Mutating a minibinder against the UPF0342 protein PEPE_0673

The target is the UPF0342 protein PEPE_0673 from Lactobacillaceae, or possibly one domain of it: MAVNIYDTANQMEQEIRQTSEYKSLQEAFAEVRKDEHASALYSKFQDVQSNLQQKQMNGEELTEEEIKNVHEIADQIEKVDLIKDLMDKERNMNQLFSDVSQIIVKPIQELYKN

The starting binder is a 75-residue miniprotein: SASEDVVAVLDKIEEAFKPWKESGKSPRERRRLRRVGAAARARLEELKRQYRGEWSQHLINLALQLVSVLQQEVA

A model of the two together, with the target as the first chain:
């Protein structure tokens, strides 16, 4: 019987959507989106992270503005429970992804072992 | 807290960064900022082992990314 790995992948995508990890992450994003302060802080975190990544990749110079922006995030993030909750849910989803990825990579990893 | 400890590192970076820019990127200030950047990385790596919470890891990694850009500039 022929193996259709793409059908299996599509089924997995559907089942991931049904996991408690995915649903909890979805709910955490929805709660952040409703809160103007949390939403702004999370967006700022992502924008600063992306900007720093781009500067590292392009060899661009750091400015006082980037230092100020990271400083402002550091001052606020511990106090914003919605962001902390979102990041906990991200961890759970990342763990699920890591677990599944380890299963999937096994046949390749076995080729490289003694 | 993780926030307070990261802020302390950022304060030290800022203290060295201003003279670096004001000096027109002099060799003296480059060497000083290089030492500060190395110390900041070492401290942040220690904090990453100390603070195991997910949000603190994200914050520390953001600061480490800042230090990486700094170290690349003064390498």
């Amino acid at each position: 019987m022929a193996v259709n790995i793409y059908d299996t992948a599509n089924q997995m995508e559907q089942e991931i959507r049904q996991t408690s990890e995915y649903k909890s992450l979805q709910e955490a994003f929805a709660e952040v989106r409703k809160d103007e302060h949390a939403s702004a802080l999370y967006s700022k975190f992502q924008d600063v992270q992306s900007n720093l990544q781009q500067k590292q990749m392009n060899g661009e110079e750091l400015t006082e503005e980037e230092i100020k922006n990271v400083h402002e995030i550091a001052d606020q993030i511990e106090k914003v429970d919605l962001i902390k909750d979102l990041m906990d849910k991200e961890r759970n989803m990342n763990q699920l992804f890591s677990d599944v990825s380890q299963i999937i990579v096994k046949p390749i990893q076995e080729l490289y072992k003694n | 807290s993780a926030s307070e400890d990261v802020v302390a590192v950022l304060d030290k970076i800022e203290e060295a960064f201003k003279p670096w820019k004001e000096s027109g990127k002099s060799p003296r200030e480059r060497r000083r900022l290089r030492r500060v950047g190395a110390a900041a990385r070492a401290r942040l790596e220690e904090l990453k082992r100390q603070y195991r919470g997910e949000w603190s890891q994200h914050l520390i990694n953001l600061a480490l990314q800042l230090v990486s850009v700094l170290q690349q500039e003064v390498a």

The site is mostly helical. Target F45, V48, L52, I67, V70, I73, A74 and I77 form a nonpolar strip, bordered by an acidic loop around E61 and by a stretch carrying M87, D88, E90 and R91. The binder covers it with helices 1 and 3.

All structures and binding outcomes here are computer predictions, not measurements. Each round mutates the reference, meaning the best design so far, and is compared with it.

Round 1 is Q to H at position 65, where the binder's glutamine rests against target L52 and Q53. The predicted effect is neutral. Histidine keeps those contacts and adds hydrogen bonds to target Q53 and Q56, but such bonds may only replace ones made with water. The starting design remains the reference.

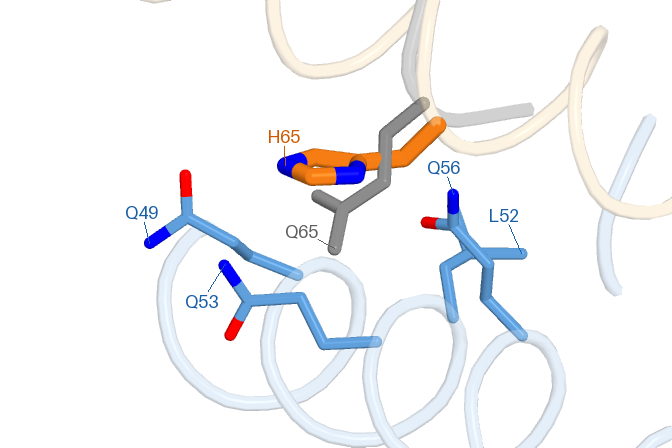
Q to H at position 65 beside target Q49, L52, Q53 and Q56, with the old side chain gray, the new one orange and target residues blue. Dashes in these pictures mark polar contacts in a single prediction; some don't hold up in repeat predictions, and the text doesn't count them.

Round 2 combines E to Q at position 54, S to A at position 56 and Q to L at position 65. Binder E54 touches target M87 and forms a salt bridge with R91, S56 has no consistent partner, and Q65 lies against target L52 and Q53. The modelled interface improves, and all three mutations enter the reference. Binder Q54 gives up the salt bridge, A56 stays off the target, and L65 reaches target Q49, L52, Q53 and Q56. Leucine plausibly extends the nonpolar face and alanine may steady the helix, but the credit cannot be divided.

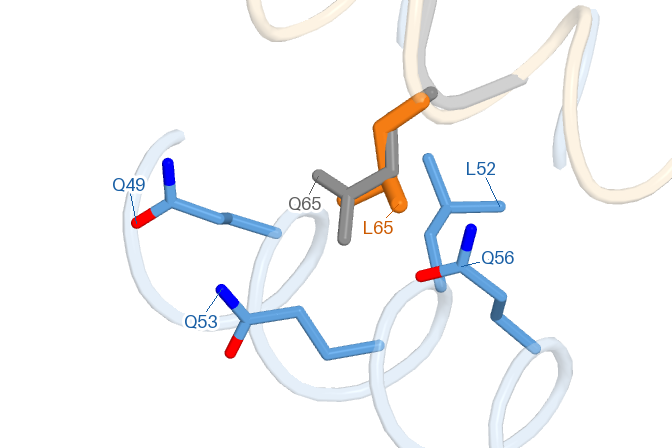
Q to L at position 65, with target Q49, L52, Q53 and Q56.

Round 3 tries L to I at position 65, replacing the leucine just introduced among those target residues. Predicted binding is essentially unchanged. Isoleucine keeps target L52 and Q53 but loses Q49 and Q56, which suggests that leucine's extra reach matters little. Leucine stays.

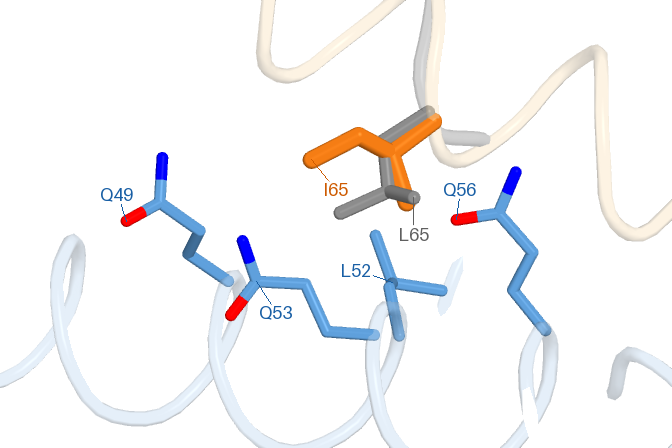
L to I at position 65, with target Q49, L52, Q53 and Q56.

Round 4 brings L to M at position 59, L to K at position 66 and Q to L at position 72. Binder L59 sits against target A74 and I77, L66 contacts target L52, L62, I67 and V70, and Q72 hydrogen bonds to the backbone of target Q56. The variant is a far poorer predicted binder and is dropped. It cannot be placed reliably on the target, so its contacts are unknown. Burying lysine among nonpolar side chains is the likeliest problem, though the other mutations may contribute.

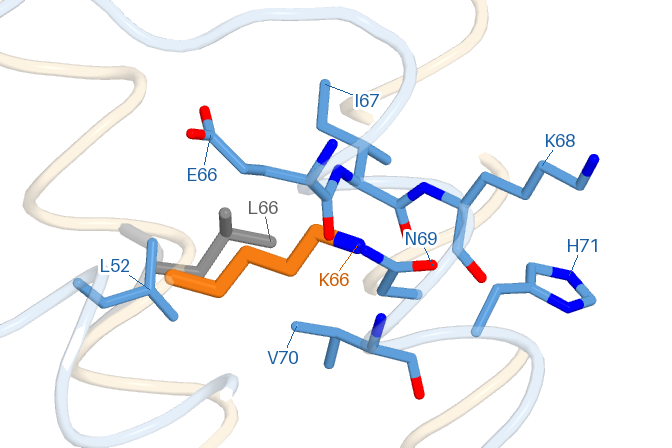
L to K at position 66, laid onto the reference pose near target L52, E66, I67 and V70.

Round 5 makes W to E at position 55, L to T at position 66 and V to Q at position 69. Binder W55 touches target I77, E78, K84 and M87, while L66 and V69 both contact target L52 and L62. The combination is predicted to be neutral and is not kept. The binder shifts: its E55 hydrogen bonds to target Y42, T66 retains target I67 and V70, and Q69 bonds to the backbone of target L62. These new contacts may offset lost packing, so this says little about tolerance in the original pose.

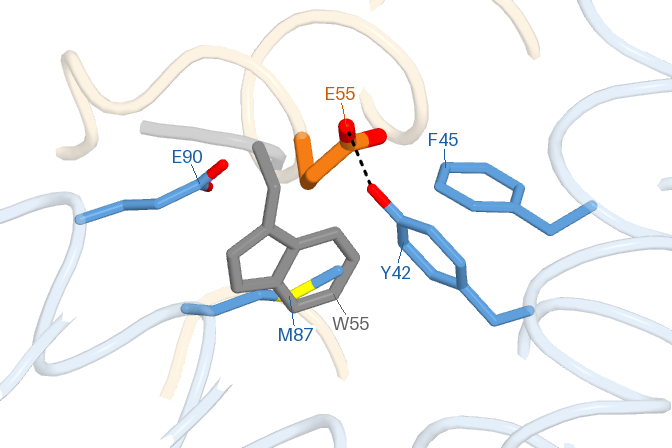
W to E at position 55, with the old binder laid onto the new pose, near target Y42, F45, M87 and E90.

Round 6 is K to E at position 18, where the binder's lysine only grazes target E64. The modelled interface holds level, and the reference stands. The glutamate puts like charges close together, but this peripheral spot is probably wet enough to screen them.

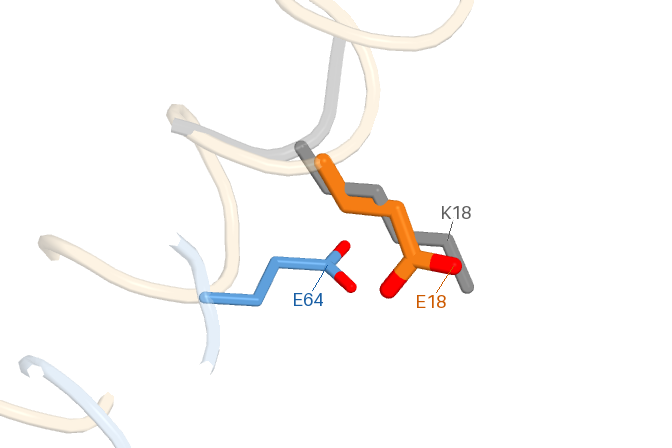
K to E at position 18, next to target E64.

Round 7 tests F to Y at position 17. The binder's phenylalanine lies across target L62, T63, E64 and I67. The result is a comparable predicted binder, so F17 stays. Tyrosine keeps most of the packing and hydrogen bonds to the backbone of target L62, while binder K21 loses its bond to that backbone. The exchange may simply cancel out.

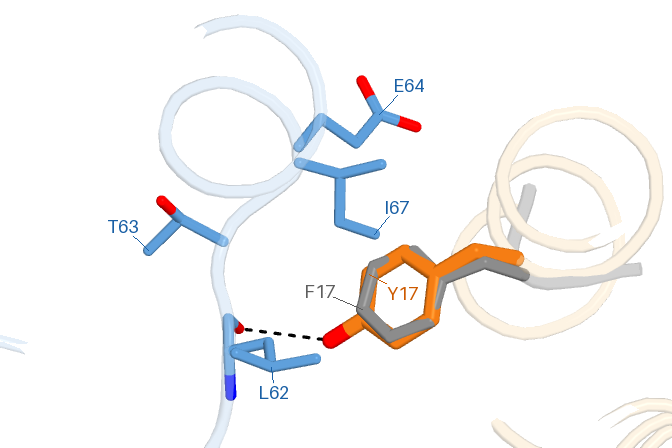
F to Y at position 17, with target L62, T63, E64 and I67.

Round 8 joins E to F at position 14, F to Q at position 17 and L to I at position 62. Binder E14 brushes target I67 and H71, F17 covers the loop and I67, and L62 nestles among target F45, V48, Q49, V70 and I73. The modelled interface deteriorates, and the set is discarded. Binder F14 gains contact with target E64 and I67, but Q17 has only a bond to the backbone of target L62, and binder I62 misses target V48 and I73. Isoleucine's early branching may fill that pocket poorly, although the packing lost at 17 could also matter.

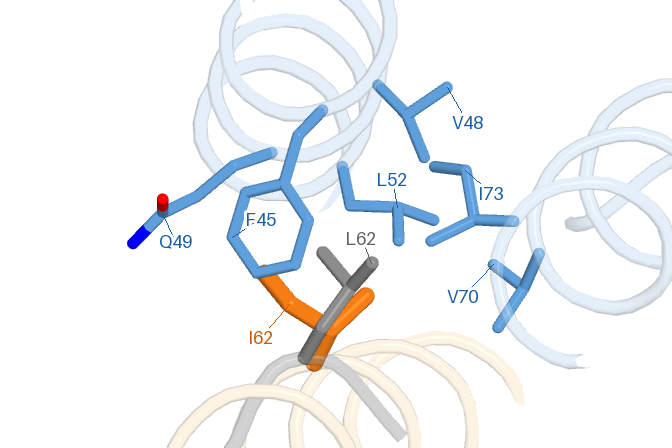
L to I at position 62, among target F45, V48, Q49, L52, V70 and I73.

Round 9 is S to N at position 68, a binder serine that scarcely reaches target Q56. The predicted effect is negligible, and serine is retained. Asparagine settles against target Q56 as binder L65 loses touch with it, apparently trading one contact for another.

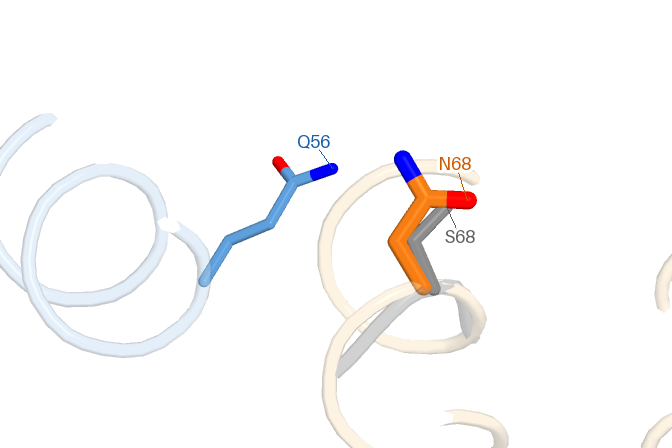
S to N at position 68, beside target Q56.

Round 10 changes helix 1 with L to A at position 10, E to R at position 14 and F to M at position 17. Binder L10 touches target V70 and H71, E14 skims I67 and H71, and F17 spans target L62 through E64 as well as I67. Predicted binding stays about level, leaving the reference in place. Binder A10 keeps only target H71, while R14 and M17 both lean on I67. Fresh contacts from binder V6 and I13 may compensate, suggesting an adaptable helix face.

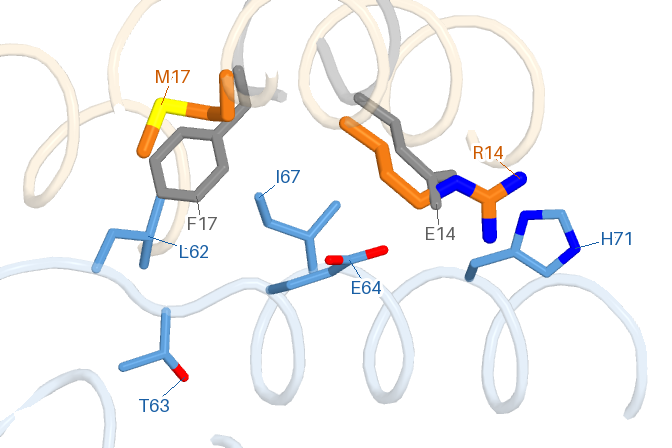
F to M at position 17 and E to R at position 14, with target L62, T63, E64, I67 and H71.

Round 11 has I to V at position 13, L to N at position 62 and L to H at position 65. Binder I13 is at the fringe of target I67, L62 fills the pocket by target F45 and I73, and L65 covers target L52 and its neighboring glutamines. The predicted effect is strongly negative, and none is kept. No dependable binding mode emerges. Histidine at 65 is tolerated in round 1, albeit in the starting design, so suspicion falls on asparagine at 62, whose amide would be poorly satisfied in a largely nonpolar pocket.

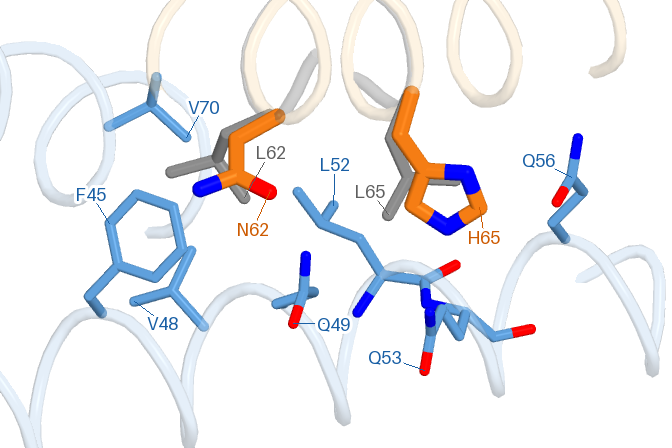
L to N at position 62 and L to H at position 65, laid onto the reference pose near target F45, V48, L52, Q53 and V70.

Round 12 is H to R at position 58. The binder's histidine contacts target M87 and R91 and hydrogen bonds to the M87 backbone. The variant is a better predicted binder and becomes the reference. Arginine lies along target F45 and M87 and forms a salt bridge with E90. This mutation is made alone, so the gain belongs to it, probably because its long chain covers nonpolar surface while delivering a charge to an acidic partner.

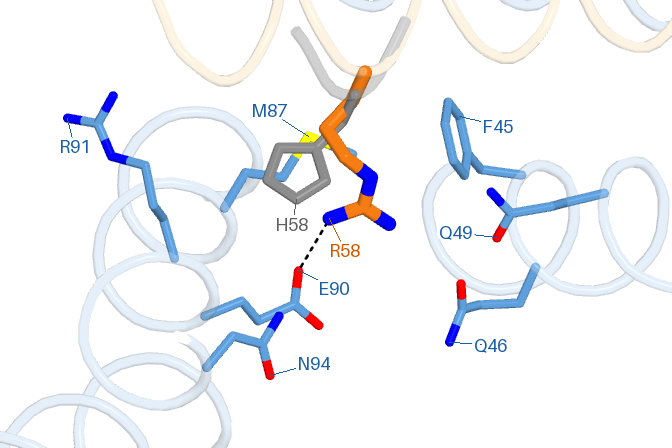
H to R at position 58, with target F45, M87, E90 and R91.

Round 13 tries Q to Y at position 54, where the binder's glutamine now touches target M87, D88 and R91. This is predicted to be neutral, and glutamine stays. Tyrosine retains target M87 and R91, so there seems to be room for a ring but no reward for it.

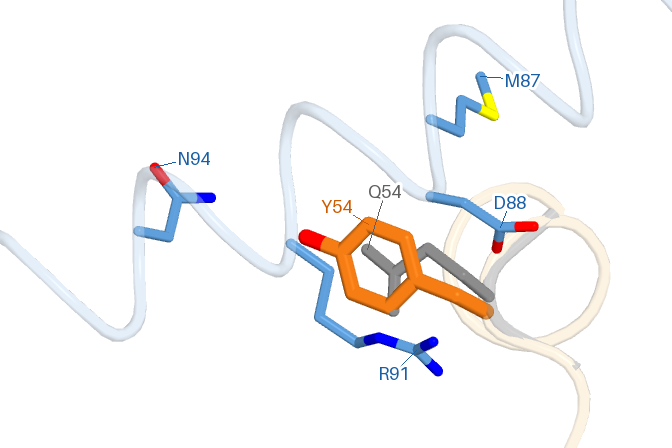
Q to Y at position 54, with target M87, D88, R91 and N94.

Round 14 is F to L at position 17, replacing the ring that lies over target L62, T63, E64 and I67. The modelled interface is no better or worse, so the reference is unchanged. Leucine reaches only target T63 and E64, and binder D11 loses its hydrogen bond to target H71. The contacts do not explain why this costs nothing, but an aromatic ring appears optional here.

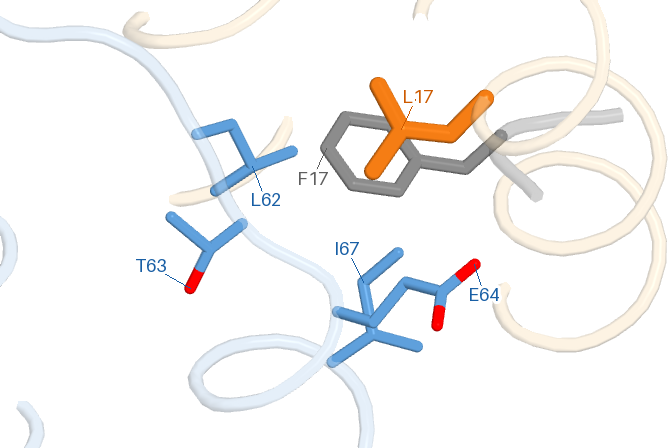
F to L at position 17, with target L62, T63, E64 and I67.

Round 15 combines D to Q at position 11, W to T at position 55 and L to W at position 66. Binder D11 hydrogen bonds to target H71, W55 rests on target I77, E78 and K84, and L66 sits on the nonpolar strip. The modelled interface deteriorates sharply, and the variant is set aside. The binder moves, with T55 bonding to target Y42 and E90, W66 touching I67 and V70, and Q11 hardly meeting H71. Binder S1 and S3 lose their hydrogen bonds to target E78. Round 5 tolerates a similar shift with threonine at 66, so tryptophan's bulk is a plausible, unproven culprit.

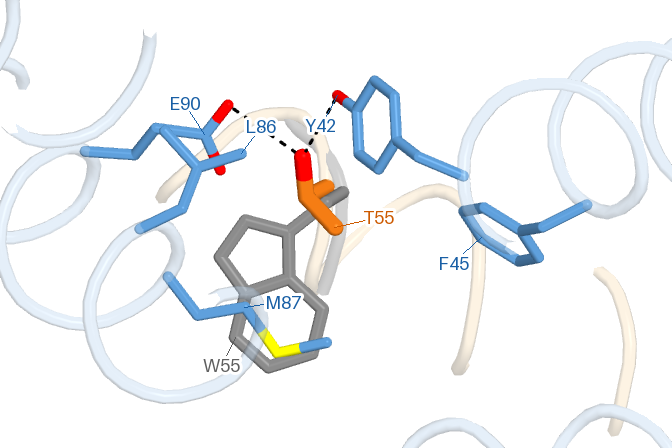
W to T at position 55, with the old binder laid onto the new pose, near target Y42, F45, M87 and E90.

Round 16 is E to S at position 73. The binder's glutamate sits against the like-charged target E61 and hydrogen bonds to the backbone of target L62. The predicted effect is neutral, and E73 remains. Serine keeps the contact and the bond without the charge, implying that any repulsion is mild, perhaps because binder K21 and K25 already pair with target E61.

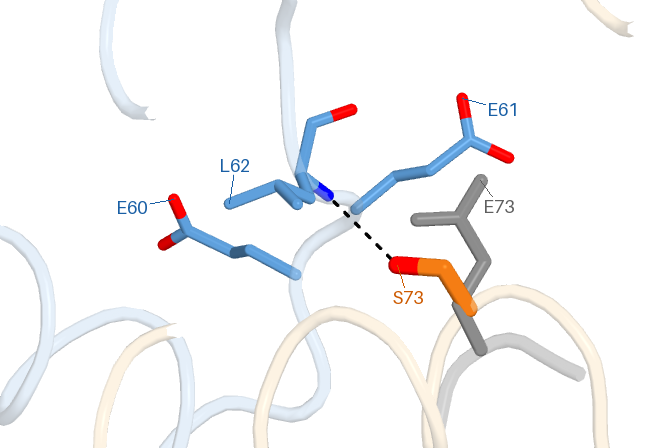
E to S at position 73, with target E60, E61 and L62.

Round 17 makes K to I at position 18, L to Q at position 59 and L to F at position 62. Binder K18 lightly touches target E64, L59 covers target A74 and I77, and L62 occupies the F45 pocket. The set is predicted to be strongly deleterious and is not adopted. Binder I18 meets target E64 and F62 keeps all of leucine's partners, while Q59 loses target I77 and only brushes A74 and E78. A polar group on the nonpolar strip, crowding by phenylalanine, or both could be responsible.

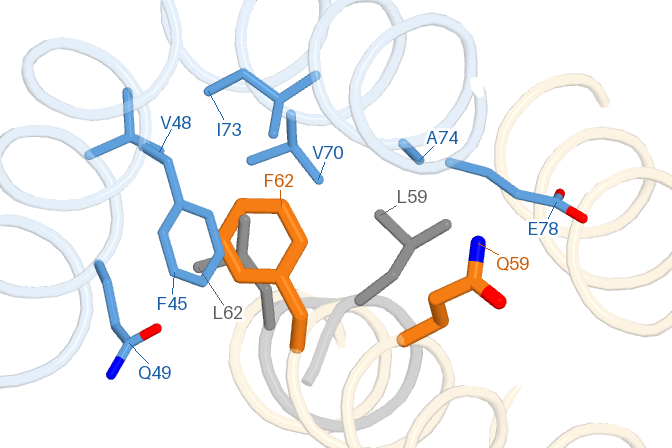
L to F at position 62 and L to Q at position 59, with target F45, V48, V70, I73, A74 and E78.

Round 18 is Q to R at position 54, replacing the glutamine that contacts target M87, D88 and R91. It gives a poorer predicted binder, so glutamine stays. Arginine loses target M87 and D88 and lies against R91. Repulsion is the likely reason, consistent with uncharged glutamine and tyrosine both being accepted.

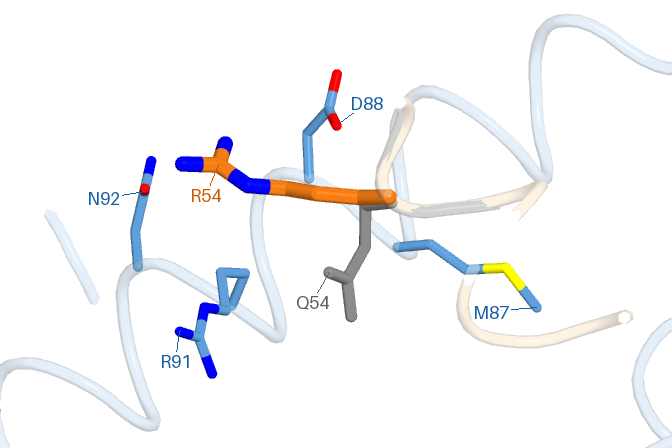
Q to R at position 54, with target M87, D88, R91 and N92.

The best design overall is the one from round 12, a far better predicted binder than the start, with a confidently modelled interface. It carries E to Q at position 54, S to A at position 56, H to R at position 58 and Q to L at position 65: SASEDVVAVLDKIEEAFKPWKESGKSPRERRRLRRVGAAARARLEELKRQYRGQWAQRLINLALLLVSVLQQEVA

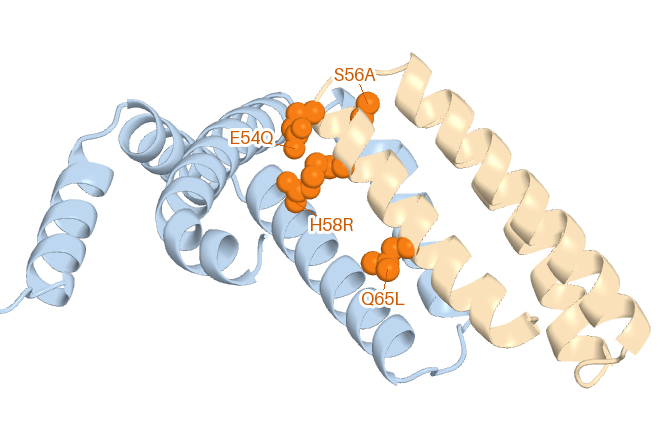
The whole final complex, with the target pale blue, the binder pale orange and side chains that differ from the start as orange spheres.

Against this target, the predictions favor a nonpolar face on binder helix 3. Leucines at 59, 62 and 66 cover the strip, supported by W55, V69 and leucine or isoleucine at 65. Every variant altering binder 59 or 62 has poorer predicted binding, as do those with lysine or tryptophan at 66. All carry other mutations too, but polar, charged or oversized side chains look risky in this core.

Next to the core, the predictions favor arginine at binder 58, reaching across target F45 and M87 to E90, and an uncharged residue at 54, where arginine should be avoided because of target R91. Binder S1, S3, D11, K21 and K25 supply polar contacts to target E78, H71 and E61, though none is tested alone. Binder positions 17, 18, 68 and 73 accept the single substitutions tried, and adding a hydrogen bond or removing a like charge at these edges brings no predicted gain.